Engineer: A phenylalanine sits amid a hydrophobic patch on our target, the cyanophage baseplate Pam3 plug gp18 domain-containing protein. The binder is a nanobody, and numbering is sequential along each chain.

Target sequence: MIYEIPTTTEQKQTQNFEIFGLELELTLKFNEVGSVWQYDLTDLNSNKILAFNKGLAVNSPSLINKNLPFVFMLADATKSGINCVDYSELGERLKLYAVGKDDFKAAISELVKDRT

Starting nanobody: EVQLLESGGGLVQPGGSLRLSCAASGFTFSNSIMSWVRQAPGKGPEWVSGIEPLVGDPYYADSVQGRFTISRDNSKNTLYLQMNSLRAEDTAVYYCARVELTVTPTLRLVVTMLSRGQGTLVTVSS

The two are predicted to dock like this:
């Protein structure tokens, strides 16, 4: 399963959602000094902090090291390859996804089947 | 120029162990998804293992789960594969591979092999 996470262009935003059987609170915060989005993630059922001030790199997975069933991906819809340089790009050029780890493993396994 | 250089292959008896290394250069190693792919003589390539960027979770093919351990050292730009309890069917050329992920407008994950090394031969034989 791949979910697109709704976002705004606000420099700090919080939203609650349910994916992969987890009820989650995500806070996104734009770090103006580093020109990078960071996030806090909380499991609302256990009140566990799953991530704190974790950075999002463009076209790279995040949160894999938390043993969760998914990863976050900040993906560039234009394929320009440019990192995030401004908070207004979120929801526009840059879209946030939650990608299931099983889907990730399946896609890697298909890499060697010469499907392209 | 991107380079991936595998080493550590050799001849080993069944039940033995080997540790493969892959030295990487010419790209940001710590932000890249890395994989091991092997090709046995006369067979097509088989995905073995992968590891996510940074300190990411490892993933394994069923054929090697519990016997092989993938790891990375981002400070040395090096990918590793620890192979234990080796069997004759593990005989292959092992390749280090750099991969990239994209999400299509139709919400499909696409994985592309960006580069692959020349490989290192592992032979498991009595």

Analyst: That is target Phe104, on a helix that also carries Ala107, Ile108 and Leu111. All structures and outcomes here are computed predictions, so experiments could disagree.

Engineer: Binder Leu101 and Leu109, in CDR3, both touch target Met73 and Phe104, and Leu109 also reaches Ala107. Could Leu101→Val + Leu109→His weaken the interaction?

Analyst: Yes, it likely weakens it greatly. The mutant has no reliable predicted placement. A shorter side chain and a more polar one probably cover this patch poorly, though their effects can't be separated.

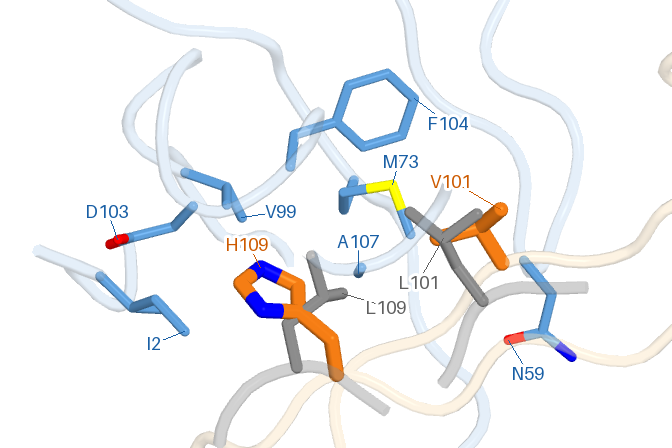
Leu101→Val + Leu109→His near target Met73, Phe104 and Ala107, with old side chains gray, new ones orange and target residues blue. Only one of the repeated predictions is pictured each time, with dashes for its possible hydrogen bonds; some don't hold up in repeat predictions, and the text doesn't count them.

Engineer: Binder Asn31, in CDR1, has no stable partner. What is the binding consequence of Asn31→Gln?

Analyst: Essentially unaltered predicted binding, so the starting design stays. Gln31 hydrogen-bonds to target Asn83, which may merely replace bonds to water.

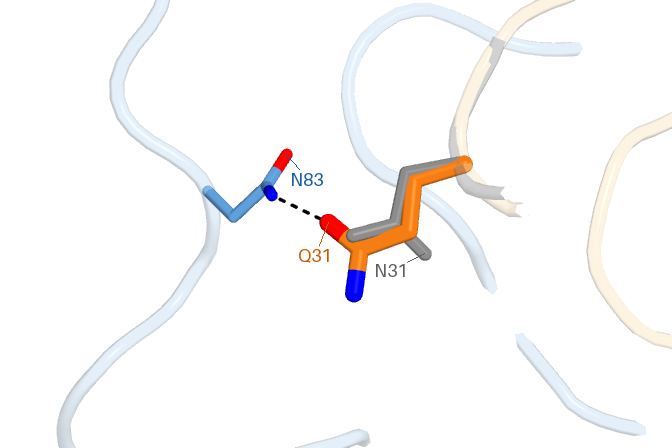
Asn31→Gln beside target Asn83, with the old binder overlaid on the new pose.

Engineer: In CDR2, binder Glu52 rests on target Pro61, and binder Tyr59 on target Phe104. Would Glu52→Arg + Tyr59→Gly hurt the grip?

Analyst: Yes, weaker binding is predicted. No dependable bound structure emerges. Losing the aromatic ring could be responsible, as could bringing a positive charge near target Lys54.

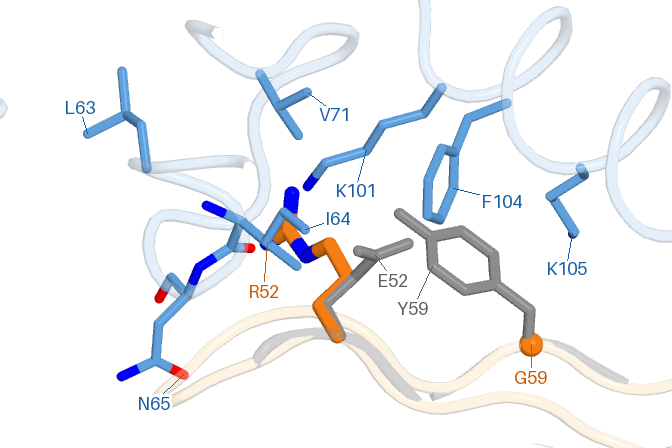
Glu52→Arg + Tyr59→Gly overlaid on the earlier pose, near target Leu63, Ile64 and Phe104.

Engineer: Binder Leu109 lies on the Phe104 patch, while Thr112, also in CDR3, grazes target Leu111. Should we expect improvement from Leu109→Ile + Thr112→Ile?

Analyst: No, expect a decline. The mutant's placement is uncertain, so contacts can't explain it. Isoleucine branches closer to the backbone than leucine and may fit position 109 poorly, but either edit could be at fault.

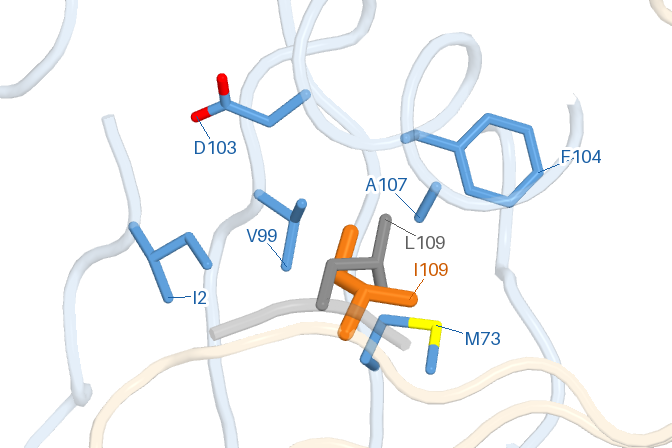
Leu109→Ile near target Met73, Val99, Phe104 and Ala107.

Engineer: Binder Val55, in CDR2, makes no lasting contact, and Leu101 touches target Met73 and Phe104. Is the binder worse after Val55→Asp + Leu101→Phe?

Analyst: No, it is predicted to bind better and becomes the best design so far. Asp55 forms a salt bridge with target Lys54 and a hydrogen bond to the Gly55 backbone. Phe101 keeps leucine's partners and adds target Pro61, Ile108 and a backbone hydrogen bond with Asn59. Binder Leu54 also settles against target Gly55 through Ala57. The ring plausibly fills the patch better, though this pair alone can't assign credit.

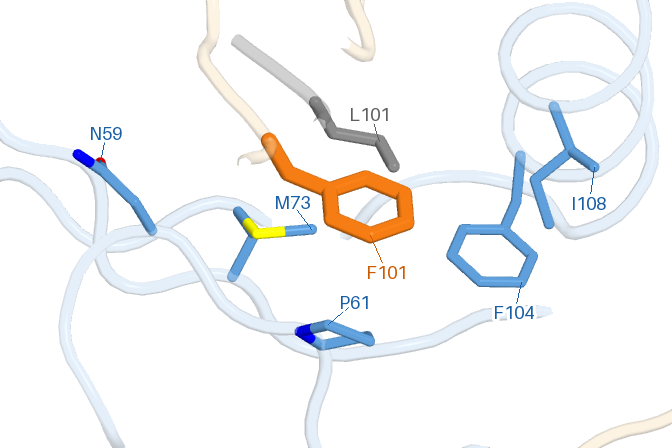
Leu101→Phe among target Asn59, Pro61, Met73, Phe104 and Ile108.

Engineer: Quick check on Asp55→Lys, replacing that partner of target Lys54 and Gly55: gain, loss, or wash?

Analyst: A predicted loss, so Asp55 stays. Lys55 finds no stable partner, and binder Leu54 leaves target Leu56 and Ala57. Repulsion from target Lys54 is a likely cause.

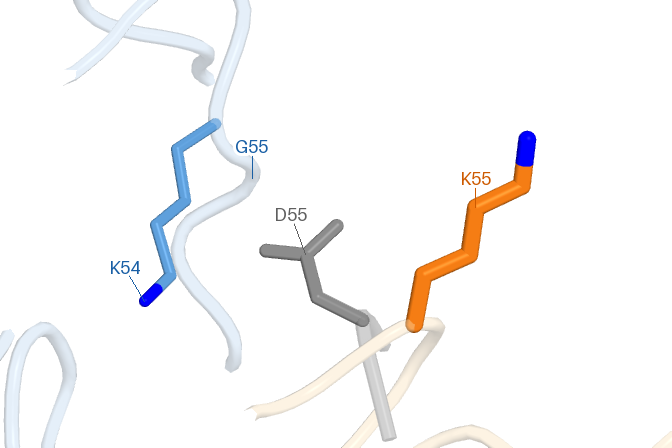
Asp55→Lys beside target Lys54 and Gly55.

Engineer: Binder Val111, in CDR3, meets target Ala107, Ile108 and Leu111. Could Val111→Ala weaken the interaction?

Analyst: Unlikely; it is predicted to strengthen it, and the edit carries forward. Ala111 still touches target Ala107 and Leu111. No added contact explains the gain, but a smaller side chain may let CDR3 sit more comfortably against the helix.

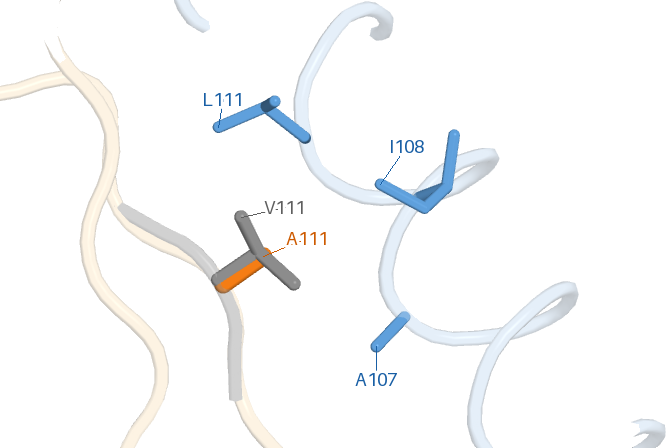
Val111→Ala facing target Ala107, Ile108 and Leu111.

Engineer: In CDR2, binder Asp57 forms a salt bridge with target Lys54 and touches Asn65. Binder Tyr59 now meets target Pro61, Ile64 and Phe104. How would you summarise Asp57→Gln + Tyr59→Ile?

Analyst: Reduced predicted binding. Gln57 touches target Leu63 without a salt bridge, and Ile59 retains only Phe104. Binder Asp55 also loses its hydrogen bond to target Gly55. Both the missing charge and the missing ring may matter.

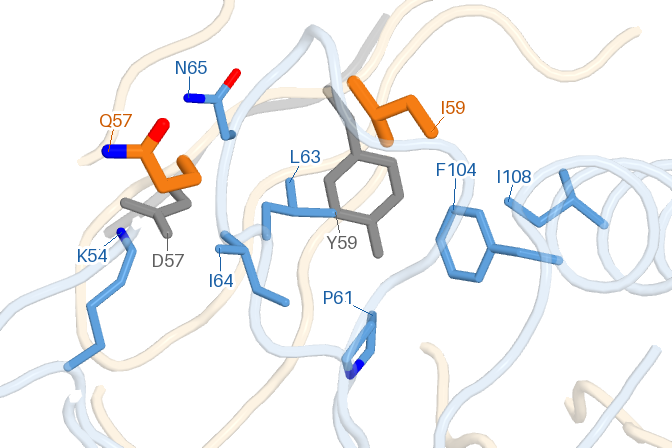
Asp57→Gln + Tyr59→Ile near target Lys54, Leu63, Ile64 and Phe104.

Engineer: Binder Pro53, in CDR2, rests on target Ala57, and binder Leu109 on target Met73, Val99, Phe104 and Ala107. Would Pro53→Asn + Leu109→Asp hurt the grip?

Analyst: Yes, modelled binding is far weaker. Asn53 hydrogen-bonds to target Ser60, but Asp109 leaves the patch and only brushes target Lys79. Contacts shift elsewhere too, with binder Tyr59 losing target Phe104. The cost of burying a charge is my main suspect, although losing proline's rigidity could contribute.

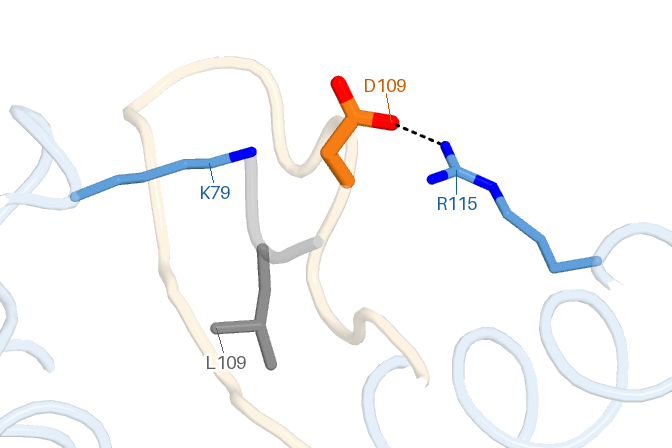
Leu109→Asp with target Lys79 and Arg115, the old binder overlaid on the new pose.

Engineer: Binder Ile33, in CDR1, currently touches target Ser60. If we introduce Ile33→Phe, should the binder improve?

Analyst: Yes, improvement is expected, making this the best design so far. Phe33 lies against target Pro61 and Ile64. Binder Glu52 gains a salt bridge with target Lys54, contact with Ser62 and a hydrogen bond to the Leu63 backbone. The ring seems to suit this loop's nonpolar side chains and may help seat CDR2.

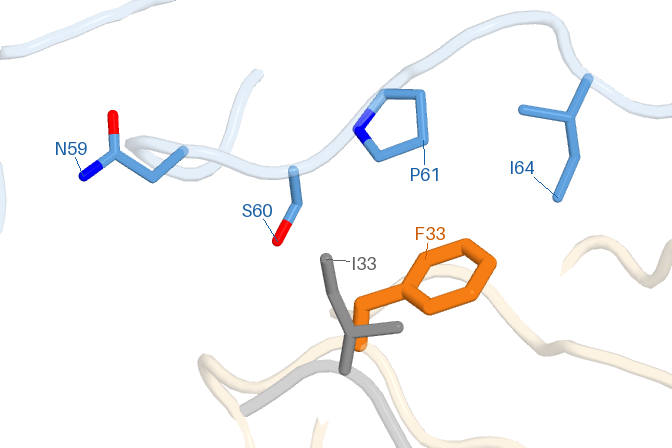
Ile33→Phe beside target Ser60, Pro61 and Ile64.

Engineer: Binder Glu52 now engages target Lys54 and Ser62 through Ile64. Is Glu52→Asn a worse binder than the best design so far?

Analyst: No, it is predicted to bind about the same, and Glu52 stays. Asn52 trades those contacts for a hydrogen bond to the backbone of target Pro61. Glutamate's bonds may do little more than repay the cost of shedding water.

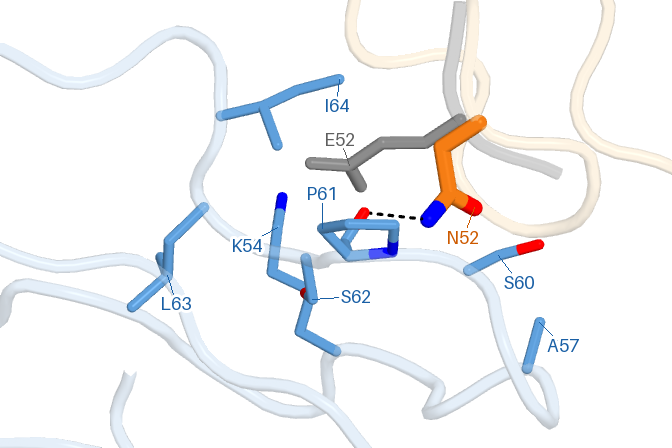
Glu52→Asn near target Lys54 and Pro61 through Ile64.

Engineer: Take that same glutamate along with binder Leu107, which leans on target Tyr97 from CDR3. Is Glu52→Asp + Leu107→Gly a gain, loss, or wash?

Analyst: A computed wash, and neither edit is kept. Asp52 only skims target Ser60, Pro61 and Ile64, while Gly107 hardly reaches target Ile2. Neither original side chain appears essential.

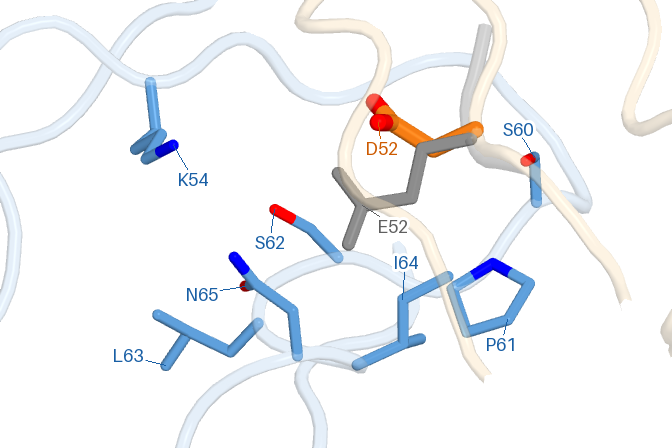
Glu52→Asp near target Lys54, Ser60, Pro61 and Ile64.

Engineer: Binder Phe101 contacts target Pro61, Met73, Phe104 and Ile108, with a backbone bond to Asn59. Could Phe101→Ile weaken the interaction?

Analyst: Yes, weakening is predicted. Ile101 keeps the backbone bond but no longer reaches target Ile108, and binder Leu109 loses target Met73. This single edit suggests that the ring's size and shape matter beyond hydrophobicity alone.

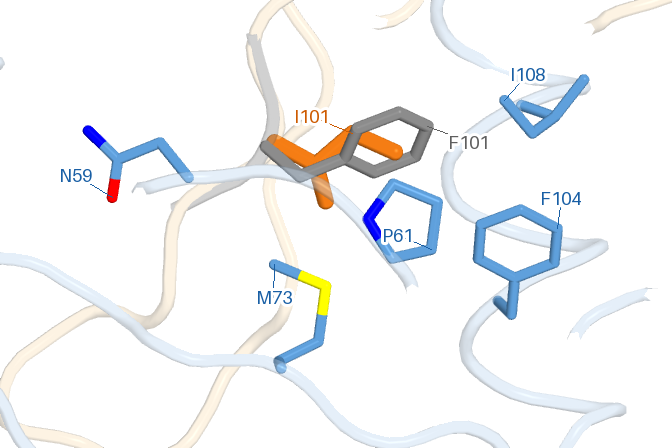
Phe101→Ile among target Pro61, Met73, Phe104 and Ile108.

Engineer: Binder Asp55 still pairs with target Lys54 and bonds to Gly55. What is the consequence of Asp55→Ala?

Analyst: Predicted binding is about unchanged, so Asp55 remains. Ala55 makes only glancing contact with target Lys54. The salt bridge therefore looks dispensable: lysine probably hurts through its own charge or bulk, and Phe101 likely supplies most of the earlier paired gain.

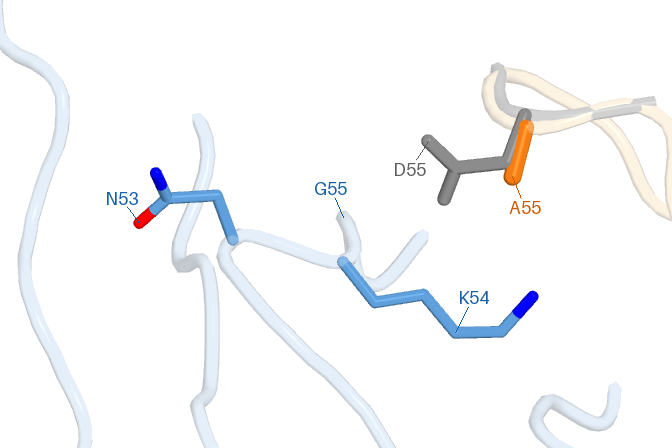
Asp55→Ala beside target Asn53, Lys54 and Gly55.

Engineer: Binder Glu100, in CDR3, touches and hydrogen-bonds to target Asn59. Would Glu100→Arg hurt the grip?

Analyst: No, modelled binding holds steady, though the edit isn't kept. Arg100 touches target Asn59 without the hydrogen bond, so charge seems unimportant here. Binder Phe101 also loses target Ile108, which suggests that this contact alone doesn't explain the ring's advantage.

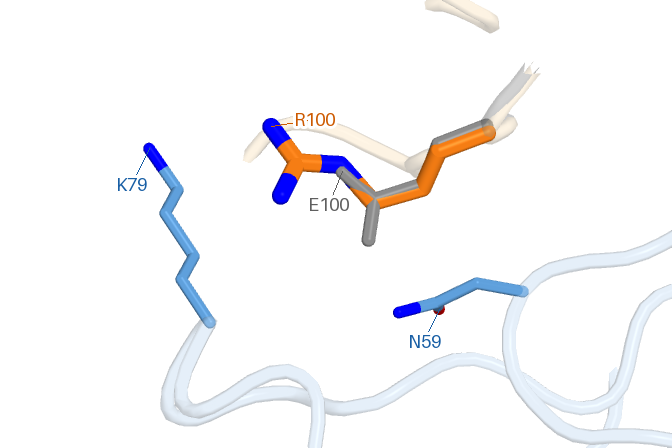
Glu100→Arg near target Asn59 and Lys79.

Engineer: Binder Glu52 holds target Lys54 and Ser62 through Ile64, while binder Thr102, in CDR3, grazes target Asn59 and Met73. Should Glu52→Val + Thr102→Arg improve things?

Analyst: No, expect no meaningful change, and neither edit carries forward. Val52 rests on target Pro61 and Ile64, and Arg102 reaches target Lys79. Nonpolar contact may substitute for glutamate's polar bonds.

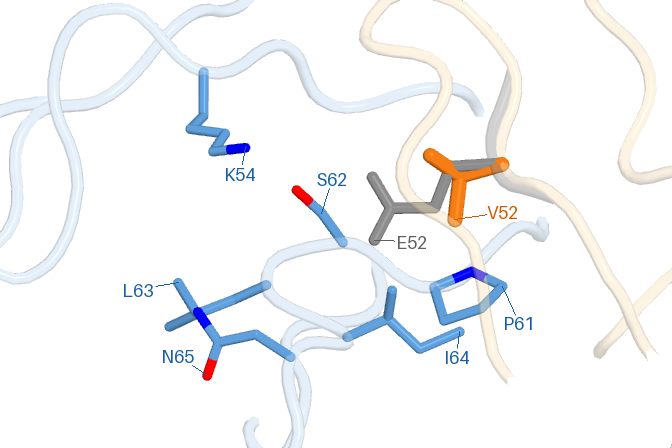
Glu52→Val near target Lys54, Pro61 and Ile64.

Engineer: Binder Val103, in CDR3, sits against target Ala75 and Tyr97. Is the binder worse after Val103→Ile?

Analyst: No, predicted binding is about the same, and valine stays. Ile103 keeps both partners and adds target Met73, perhaps to little effect because binder Phe101 and Leu109 already cover it.

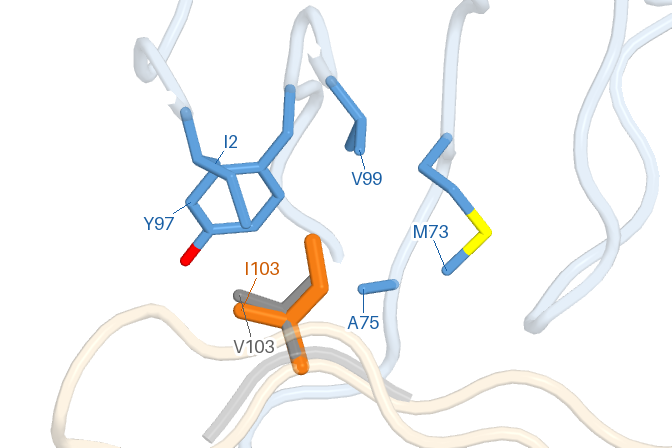
Val103→Ile beside target Met73, Ala75 and Tyr97.

Engineer: Which design is best overall?

Analyst: The one carrying Ile33→Phe + Val55→Asp + Leu101→Phe + Val111→Ala. It is predicted to bind far better than the start, with a confidently modelled interface.

Its sequence: EVQLLESGGGLVQPGGSLRLSCAASGFTFSNSFMSWVRQAPGKGPEWVSGIEPLDGDPYYADSVQGRFTISRDNSKNTLYLQMNSLRAEDTAVYYCARVEFTVTPTLRLVATMLSRGQGTLVTVSS

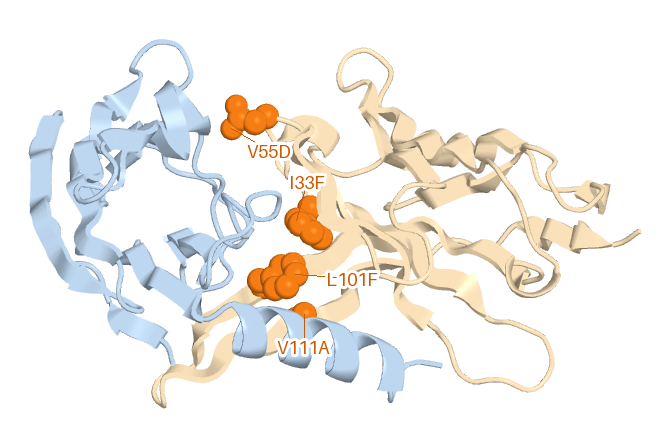
The final complex, with the target pale blue, the binder pale orange and side chains that differ from the start as orange spheres.

Engineer: What does this target want from a binder?

Analyst: The predictions favor hydrophobic side chains sized to each spot. That means phenylalanine at binder position 101 against target Met73 and Phe104, another at 33 against target Pro61 and Ile64, and a small alanine at 111 facing the helix. They also favor keeping binder Leu109 and Tyr59 on target Phe104, and possibly binder Pro53 and Asp57, although that evidence comes entirely from paired edits.

Binder positions 31, 52, 100, 102, 103 and 107 appear more tolerant, and several salt bridges and hydrogen bonds can go with little predicted effect. Avoid lysine at binder position 55 beside target Lys54, smaller aliphatic side chains at 101 and, more tentatively, losing the ring at 59 or putting polar or charged groups at 109.